# Reading a minibinder interface on a DUF6922 protein

The target is a DUF6922 domain-containing protein from Synergistales, and the sequence shown may be one domain of it. Its binding site is mostly helical, mixing aromatic and aliphatic side chains with charged ones, and includes a loop at the chain's C-terminal end.

Target sequence: MNDAARTERESPPLPEMLRPLFWDAEWSAVDFNRNRTAVIERILNLGNEEQLAWLRRNVSLDEIRAVVASSRRLSRKTARCWQNFFGLREEEMRCFGMFSTNPDNLF

Starting 64-residue minibinder: PSEIEKRIARSLLELAELGGVDEEDEKFLREHGPEVRDFLIRLWEAEDPEVDKIIRRLKEYFAQ

Predicted structure:
Amino acid sequence: MNDAARTERESPPLPEMLRPLFWDAEWSAVDFNRNRTAVIERILNLGNEEQLAWLRRNVSLDEIRAVVASSRRLSRKTARCWQNFFGLREEEMRCFGMFSTNPDNLF
Amino acid sequence: PSEIEKRIARSLLELAELGGVDEEDEKFLREHGPEVRDFLIRLWEAEDPEVDKIIRRLKEYFAQ
């Protein structure tokens, strides 16, 4: 029997109501297992209340916090919103240059 | 619930409903950050849909 310790890795299929967030991709190719971080980032950035509720029901707060801290793809307003929600310092978040003295630039 | 928690709840529901809070409530929320976050986490874990409205309004608050 497969070990169920990684139950979170067997993610639910993406519901059709998320489709508008993926206007720039082939919807049939968007897979939560293969695109997990990107899906979370899109919902955090652009999700409406229903889409956010799906995120709330399907992804742990610990994982959302980790994405918020490590993402470089959150808009400023989204980053500020979640910074306040989680109580994160700016140096704990990549979006605000938590690594601004560390190169995520080319040189 | 404490008087602090009641005021936090009122201020966050005003934010959700009206899209903003007055300066006095804004100062209060800043002074009670940990309690505000505890309240939001409780709503989130309770699956209370009000948390989704509050988060949307927080994003709008920070859009300016």
């Amino acid at each position: 029997m497969n070990d169920a310790a990684r139950t979170e890795r067997e993610s639910p299929p993406l519901p059709e109501m998320l489709r508008p967030l993926f206007w720039d991709a082939e919807w049939s190719a968007v897979d939560f297992n293969r695109n997990r971080t990107a899906v979370i980032e899109r919902i955090l950035n652009l999700g409406n209340e229903e889409q956010l509720a799906w995120l709330r029901r399907n992804v742990s707060l610990d994982e959302i916090r980790a994405v918020v801290a490590s993402s470089r793809r959150l808009s400023r307003k989204t980053a500020r919103c979640w910074q306040n929600f989680f109580g994160l310092r700016e140096e704990e978040m990549r979006c605000f240059g938590m690594f601004s003295t560390n190169p995520d630039n080319l040189f | 619930p404490s008087e602090i928690e009641k005021r936090i709840a009122r201020s966050l529901l005003e934010l959700a409903e009206l899209g903003g809070v007055d300066e006095e409530d804004e100062k209060f929320l800043r002074e009670h950050g940990p309690e505000v976050r505890d309240f939001l986490i409780r709503l989130w874990e309770a699956e209370d849909p009000e948390v989704d409205k509050i988060i949307r309004r927080l994003k709008e608050y920070f859009a300016q």

All structures and binding outcomes here are computed predictions, not measurements. Each step makes its swaps in the template, meaning the best design so far, and is compared with it.

## Step 1: I41V and V51A

Binder Ile41, in helix 2, rests against target Leu61 and Phe85, while binder Val51, in helix 3, grazes target Arg56 and Phe85. What is the expected binding outcome of I41V with V51A?

Prediction: Probably greatly diminished binding. No reliable bound structure emerges. Both swaps trim nonpolar side chains and may leave gaps around target Phe85, but their effects cannot be separated.

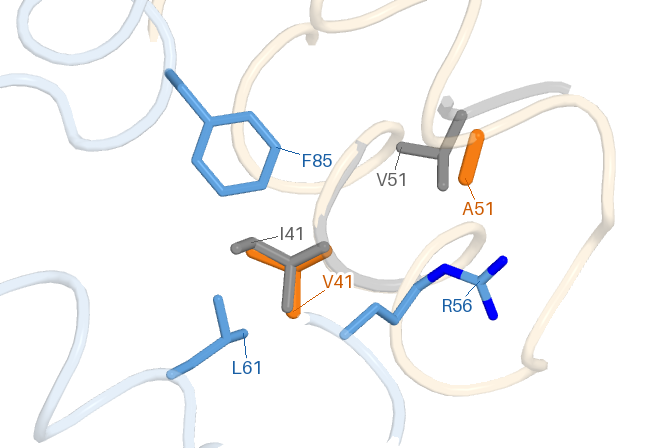
I41V and V51A overlaid on the earlier pose, with old side chains gray, new ones orange, and target Arg56, Leu61 and Phe85 blue. Only one of the repeated predictions is pictured each time, with dashes for its possible hydrogen bonds; a bond that most other predictions lack is treated as absent in the text.

## Step 2: K53R and F62L

In binder helix 3, Lys53 touches target Glu49, and Phe62 lies against target Lys77, Arg80, Cys81 and Asn84. What's the verdict on K53R with F62L?

Prediction: Neutral. Modelled binding is about the same, so the template stays. The arginine still meets target Glu49, while the leucine trades target Lys77 for Asn105 and Leu106. Preserving charge at one position and hydrophobicity at the other may explain the tolerance.

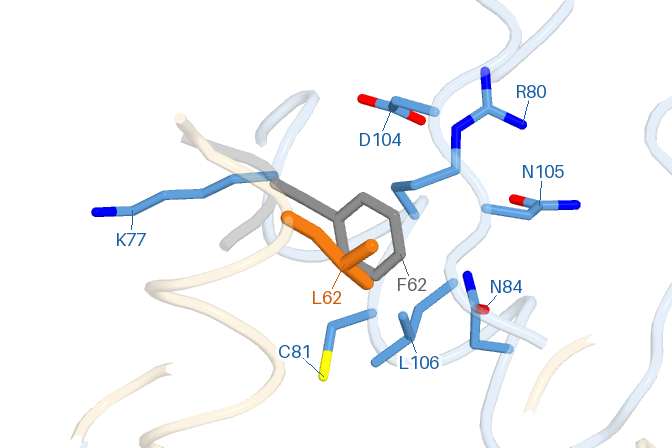
F62L with target Lys77, Arg80, Cys81, Asn84, Asn105 and Leu106.

## Step 3: D52P

Binder Asp52, in helix 3, touches target Glu49, Leu52 and Ala53 and forms a salt bridge with target Arg56. How would D52P change the interaction with the target?

Prediction: It would be expected to weaken it. Proline touches the same residues, and binder Asp48 gains a backbone hydrogen bond to target Arg56. That apparently cannot replace the lost charge pairing.

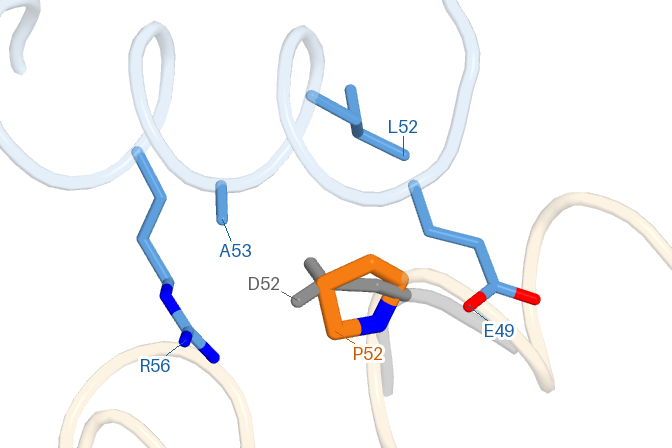
D52P with target Glu49, Leu52, Ala53 and Arg56.

## Step 4: K59P

Binder Lys59, in helix 3, hydrogen-bonds to the backbone of target Leu44 and Asn45 and leans on target Cys81. Does K59P favour binding or disfavour it?

Prediction: Strongly disfavours it in the model. The binder shifts, the proline makes a backbone hydrogen bond to target Asn84, and binder Asp52 loses its salt bridge, though binder Glu47 now pairs with target Arg56 and Arg57. Proline lacks lysine's hydrogen-bond donors and probably distorts the helix too.

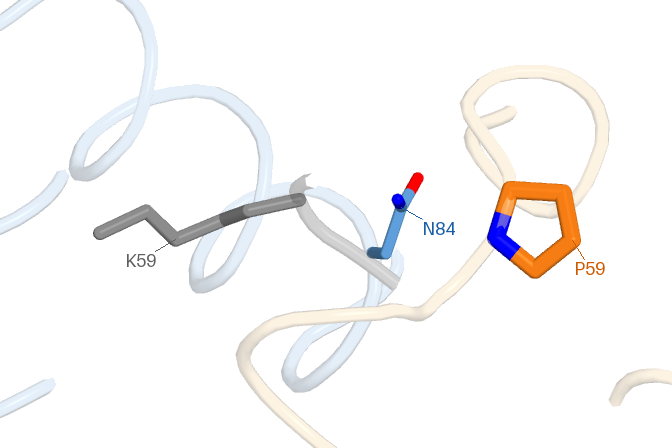
K59P near target Asn84, with the old binder overlaid on the new pose.

## Step 5: I55S

Binder Ile55, in helix 3, nestles among target Leu52, Trp82 and Phe85. What is the expected binding outcome of I55S?

Prediction: Probably severely diminished binding. The binder cannot be placed with confidence. Small, polar serine likely leaves this greasy patch unfilled and its own hydroxyl without a partner.

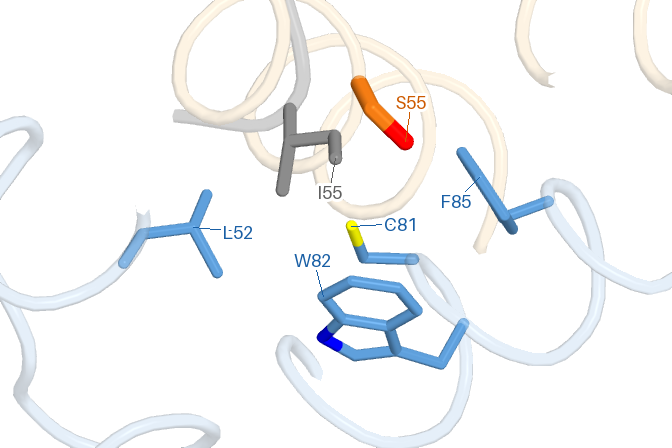
I55S overlaid on the earlier pose, with target Leu52, Cys81, Trp82 and Phe85.

## Step 6: L58F and F62L

In binder helix 3, Leu58 only brushes target Cys81, while Phe62 covers target Lys77, Arg80, Cys81 and Asn84. What's the verdict on L58F with F62L?

Prediction: Unfavourable, with much weaker computed binding. The new phenylalanine reaches target Leu106 and Phe107, and the leucine meets target Arg80, Cys81 and Leu106. Since F62L is tolerated alongside K53R, crowding at binder position 58 is the likelier cause, though L58F is not tested alone.

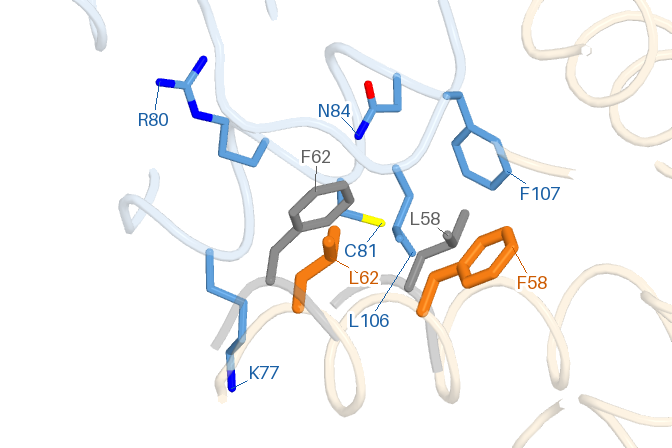
L58F and F62L with target Lys77, Arg80, Cys81, Asn84, Leu106 and Phe107.

## Step 7: W44Q

Binder Trp44, in helix 2, sits among target Leu52, Arg56, Leu61, Ile64, Trp82 and Phe85. How would W44Q change the interaction?

Prediction: It would be expected to weaken it sharply. No dependable complex is found. Glutamine is smaller and more polar, and presumably cannot cover this largely hydrophobic surface as the broad indole ring does.

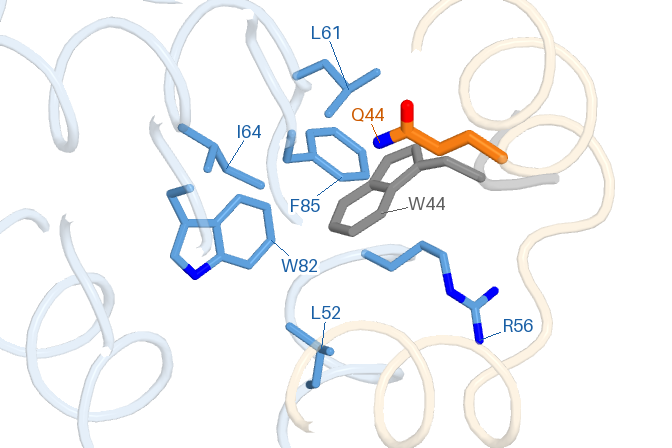
W44Q overlaid on the earlier pose, with target Leu52, Arg56, Leu61, Ile64, Trp82 and Phe85.

## Step 8: L40K and F62I

Binder Leu40, in helix 2, touches target Phe85, and binder Phe62 lies along the target helix bearing Cys81. Does L40K with F62I favour binding or disfavour it?

Prediction: Heavily disfavours it in the model, leaving the bound arrangement uncertain. Lysine may bury a charge, while β-branched isoleucine may fit poorly where a flat ring sat. Either or both could be responsible.

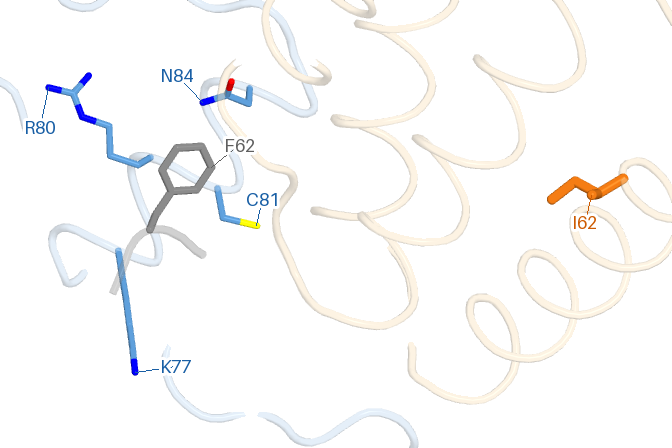
F62I overlaid on the earlier pose, with target Lys77, Arg80, Cys81 and Asn84.

## Step 9: E14R

Binder Glu14, in helix 1, has no lasting contact with the target. What is the expected binding outcome of reversing its charge with E14R?

Prediction: Probably improved binding, and E14R joins the template. The arginine makes no consistent contact either, although binder Glu26 now meets target Leu106. The contacts don't directly explain the gain, which might come from altered charge balance within the binder.

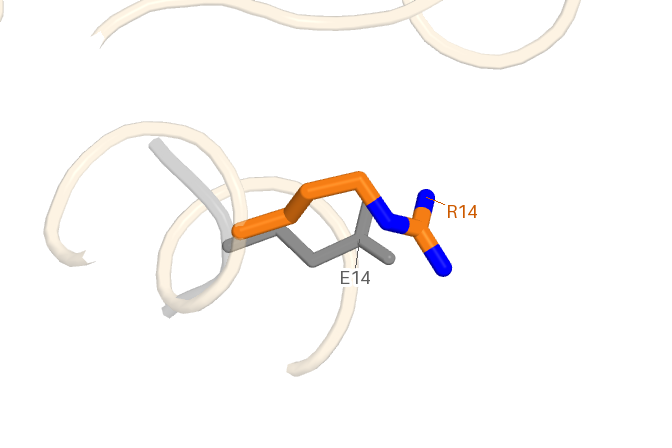
E14R, with no target residue near enough to draw.

## Step 10: L40I

In the new template, binder Leu40 touches target Phe85 and Phe107. What's the verdict on L40I?

Prediction: Unfavourable, with far weaker modelled binding. Isoleucine keeps target Phe85 but loses Phe107. Despite some gains elsewhere, binder Glu26 and Leu29 also let go of target Leu106, and binder Arg30 loses its hydrogen bond to target Asn105. Moving the side chain's branch nearer the backbone seems to loosen the hold on the target's terminal loop.

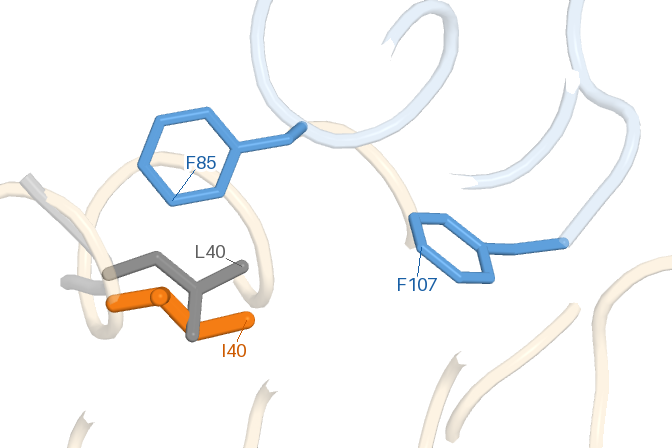
L40I with target Phe85 and Phe107.

## Step 11: R30M and R37I

In binder helix 2, Arg30 hydrogen-bonds to the backbone of target Asn105 and touches target Leu106. Binder Arg37 lies against target Phe85, Phe86, Gly87 and Phe107, hydrogen-bonding to the last one's backbone. How would R30M with R37I change the interaction?

Prediction: It would be expected to weaken it greatly. No trustworthy placement results. Neither new side chain can donate a hydrogen bond, which may release the target's loop, but the blame cannot be divided.

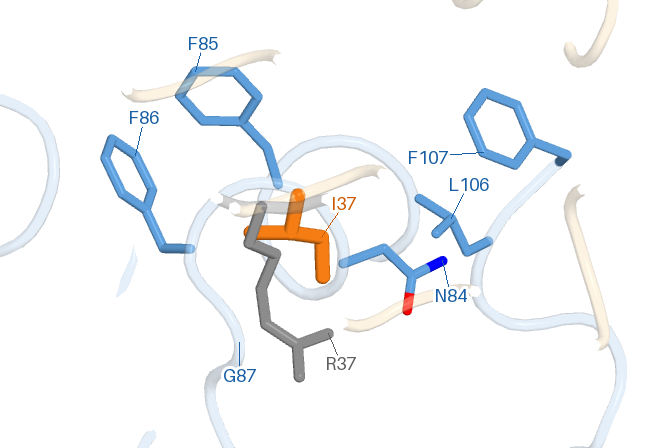
R37I with target Phe85, Phe86, Gly87, Leu106 and Phe107.

## Step 12: E26D and R37K

Binder Glu26, in helix 2, touches target Leu106, while binder Arg37 spans target Phe85, Phe86, Gly87 and Phe107. Does E26D with R37K favour binding or disfavour it?

Prediction: Strongly disfavours it in the model, again without a convincing complex. Both charges are preserved, so the loss may reflect aspartate's shorter reach, lysine's lack of a flat guanidinium group, or both.

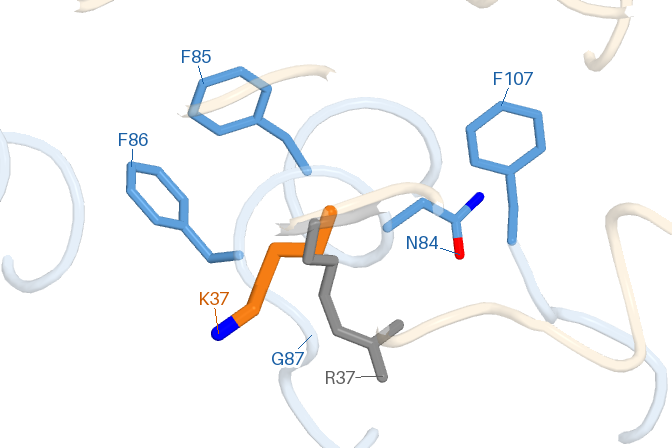
R37K with target Asn84, Phe85, Phe86, Gly87 and Phe107.

## Step 13: L18E and E23P

Neither binder Leu18, in a loop, nor binder Glu23, early in helix 2, consistently touches the target. What is the expected binding outcome of L18E with E23P?

Prediction: Probably improved binding, and both swaps enter the template. Neither new residue settles against the target, while binder Arg30 loses its packing with target Leu106 and binder Arg37 with target Phe86, so contacts don't explain the gain. Glutamate may suit an exposed loop, or proline may steady the start of the helix.

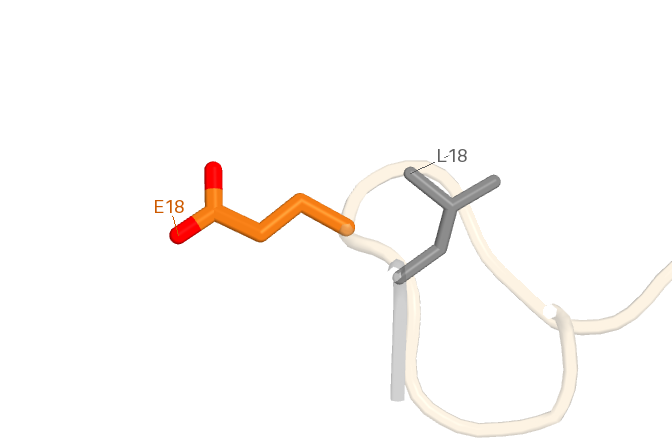
L18E, with the old binder overlaid on the new pose and no target residue near enough to draw.

## Step 14: D52A and A63V

Binder Asp52 touches target Glu49 and Ala53 and pairs with target Arg56. Binder Ala63, at the end of helix 3, touches target Lys77. What's the verdict on D52A with A63V?

Prediction: Unfavourable, with much weaker computed binding. The valine adds target Arg80 and Cys81, but the new alanine meets only target Glu49 and Leu52. The salt bridge to target Arg56 disappears, as does that between binder Arg56 and target Glu49. These losses plausibly outweigh the added packing.

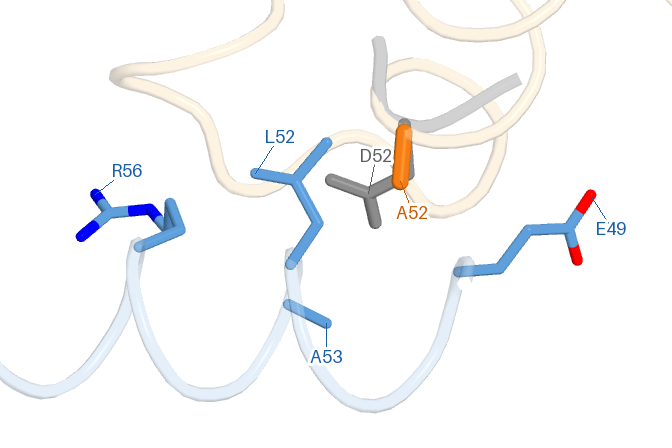
D52A with target Glu49, Leu52, Ala53 and Arg56.

## Step 15: D52A

The template still has binder Asp52 paired with target Arg56. How would D52A alone change the interaction?

Prediction: It would be expected to weaken it greatly, so this swap suffices without A63V. Alanine again touches target Glu49 and Leu52 with no salt bridge, and binder Ile41 and Phe62 lose contacts too. Proline, also uncharged, may cost less here because it stays against target Ala53 and Arg56.

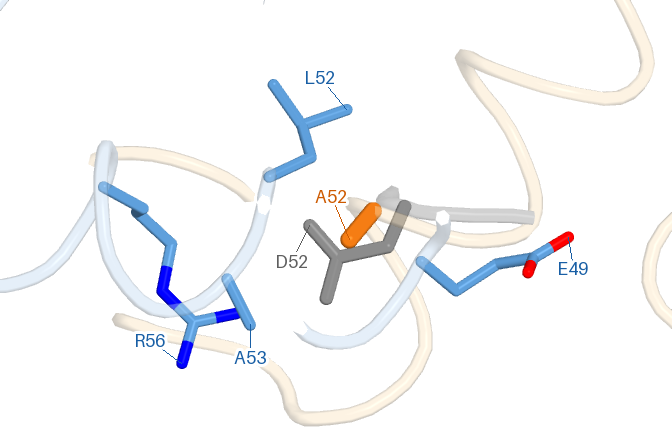
D52A beside target Glu49, Leu52, Ala53 and Arg56.

## Step 16: E47G

Binder Glu47, in the loop between helices 2 and 3, just skims target Arg56 and Arg57. Does E47G favour binding or disfavour it?

Prediction: Disfavours it in the model. Glycine makes a backbone hydrogen bond to target Arg56, but binder Phe62 parts from target Lys77, Arg80 and Cys81. A floppier loop may let helix 3 drift, and removing a negative charge near the arginines may add to the cost.

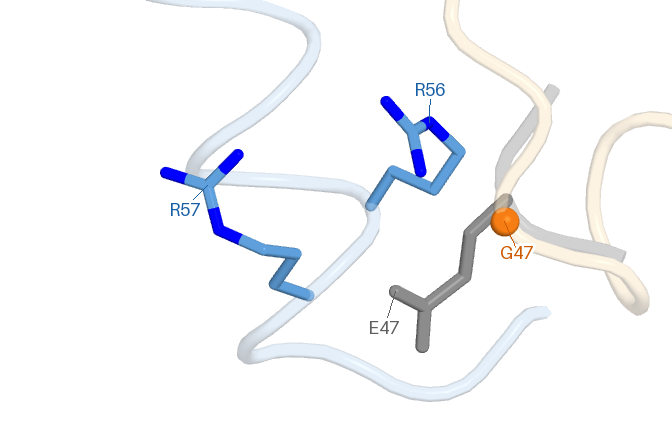
E47G with target Arg56 and Arg57.

## The resulting design

The best design is the template from step 13, carrying E14R, L18E and E23P. It has a confidently modelled interface and is predicted to bind far better than the start.

Final sequence: PSEIEKRIARSLLRLAEEGGVDPEDEKFLREHGPEVRDFLIRLWEAEDPEVDKIIRRLKEYFAQ

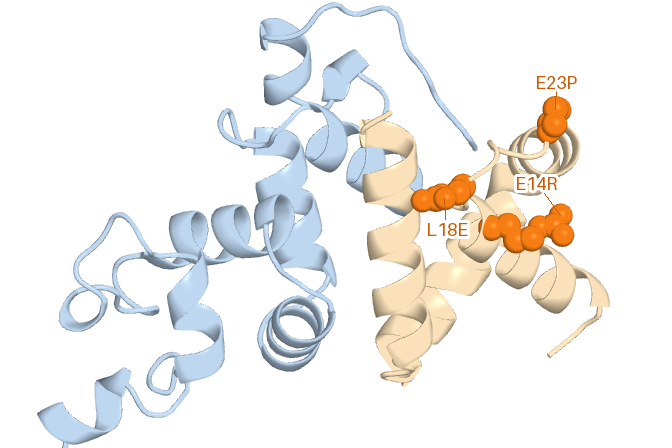
The whole final complex, with the target pale blue, the binder pale orange and the side chains changed by E14R, L18E and E23P as orange spheres.

## What this target wants from a binder

The predictions favour a closely fitted hydrophobic centre around target Phe85: a large aromatic at binder position 44, isoleucine at 55, and leucine at 40, where it also reaches target Phe107. Binder Ile41 adjoins this centre, though it is tested only in a paired swap.

Around it, they favour binder Asp52 pairing with target Arg56, binder Lys59 donating hydrogen bonds to the target backbone, and glutamate over glycine at binder position 47. Paired swaps suggest keeping binder Glu26, Arg30, Arg37 and Leu58 against the target's terminal loop, while binder positions 53 and 62 appear to accept arginine and leucine, respectively.

They disfavour smaller or polar residues in the centre, altered branching at binder position 40, an uncharged residue at 52 and proline at 59. The predicted gains all come from swaps without lasting target contacts, which argues for preserving this interface and exploring the scaffold around it.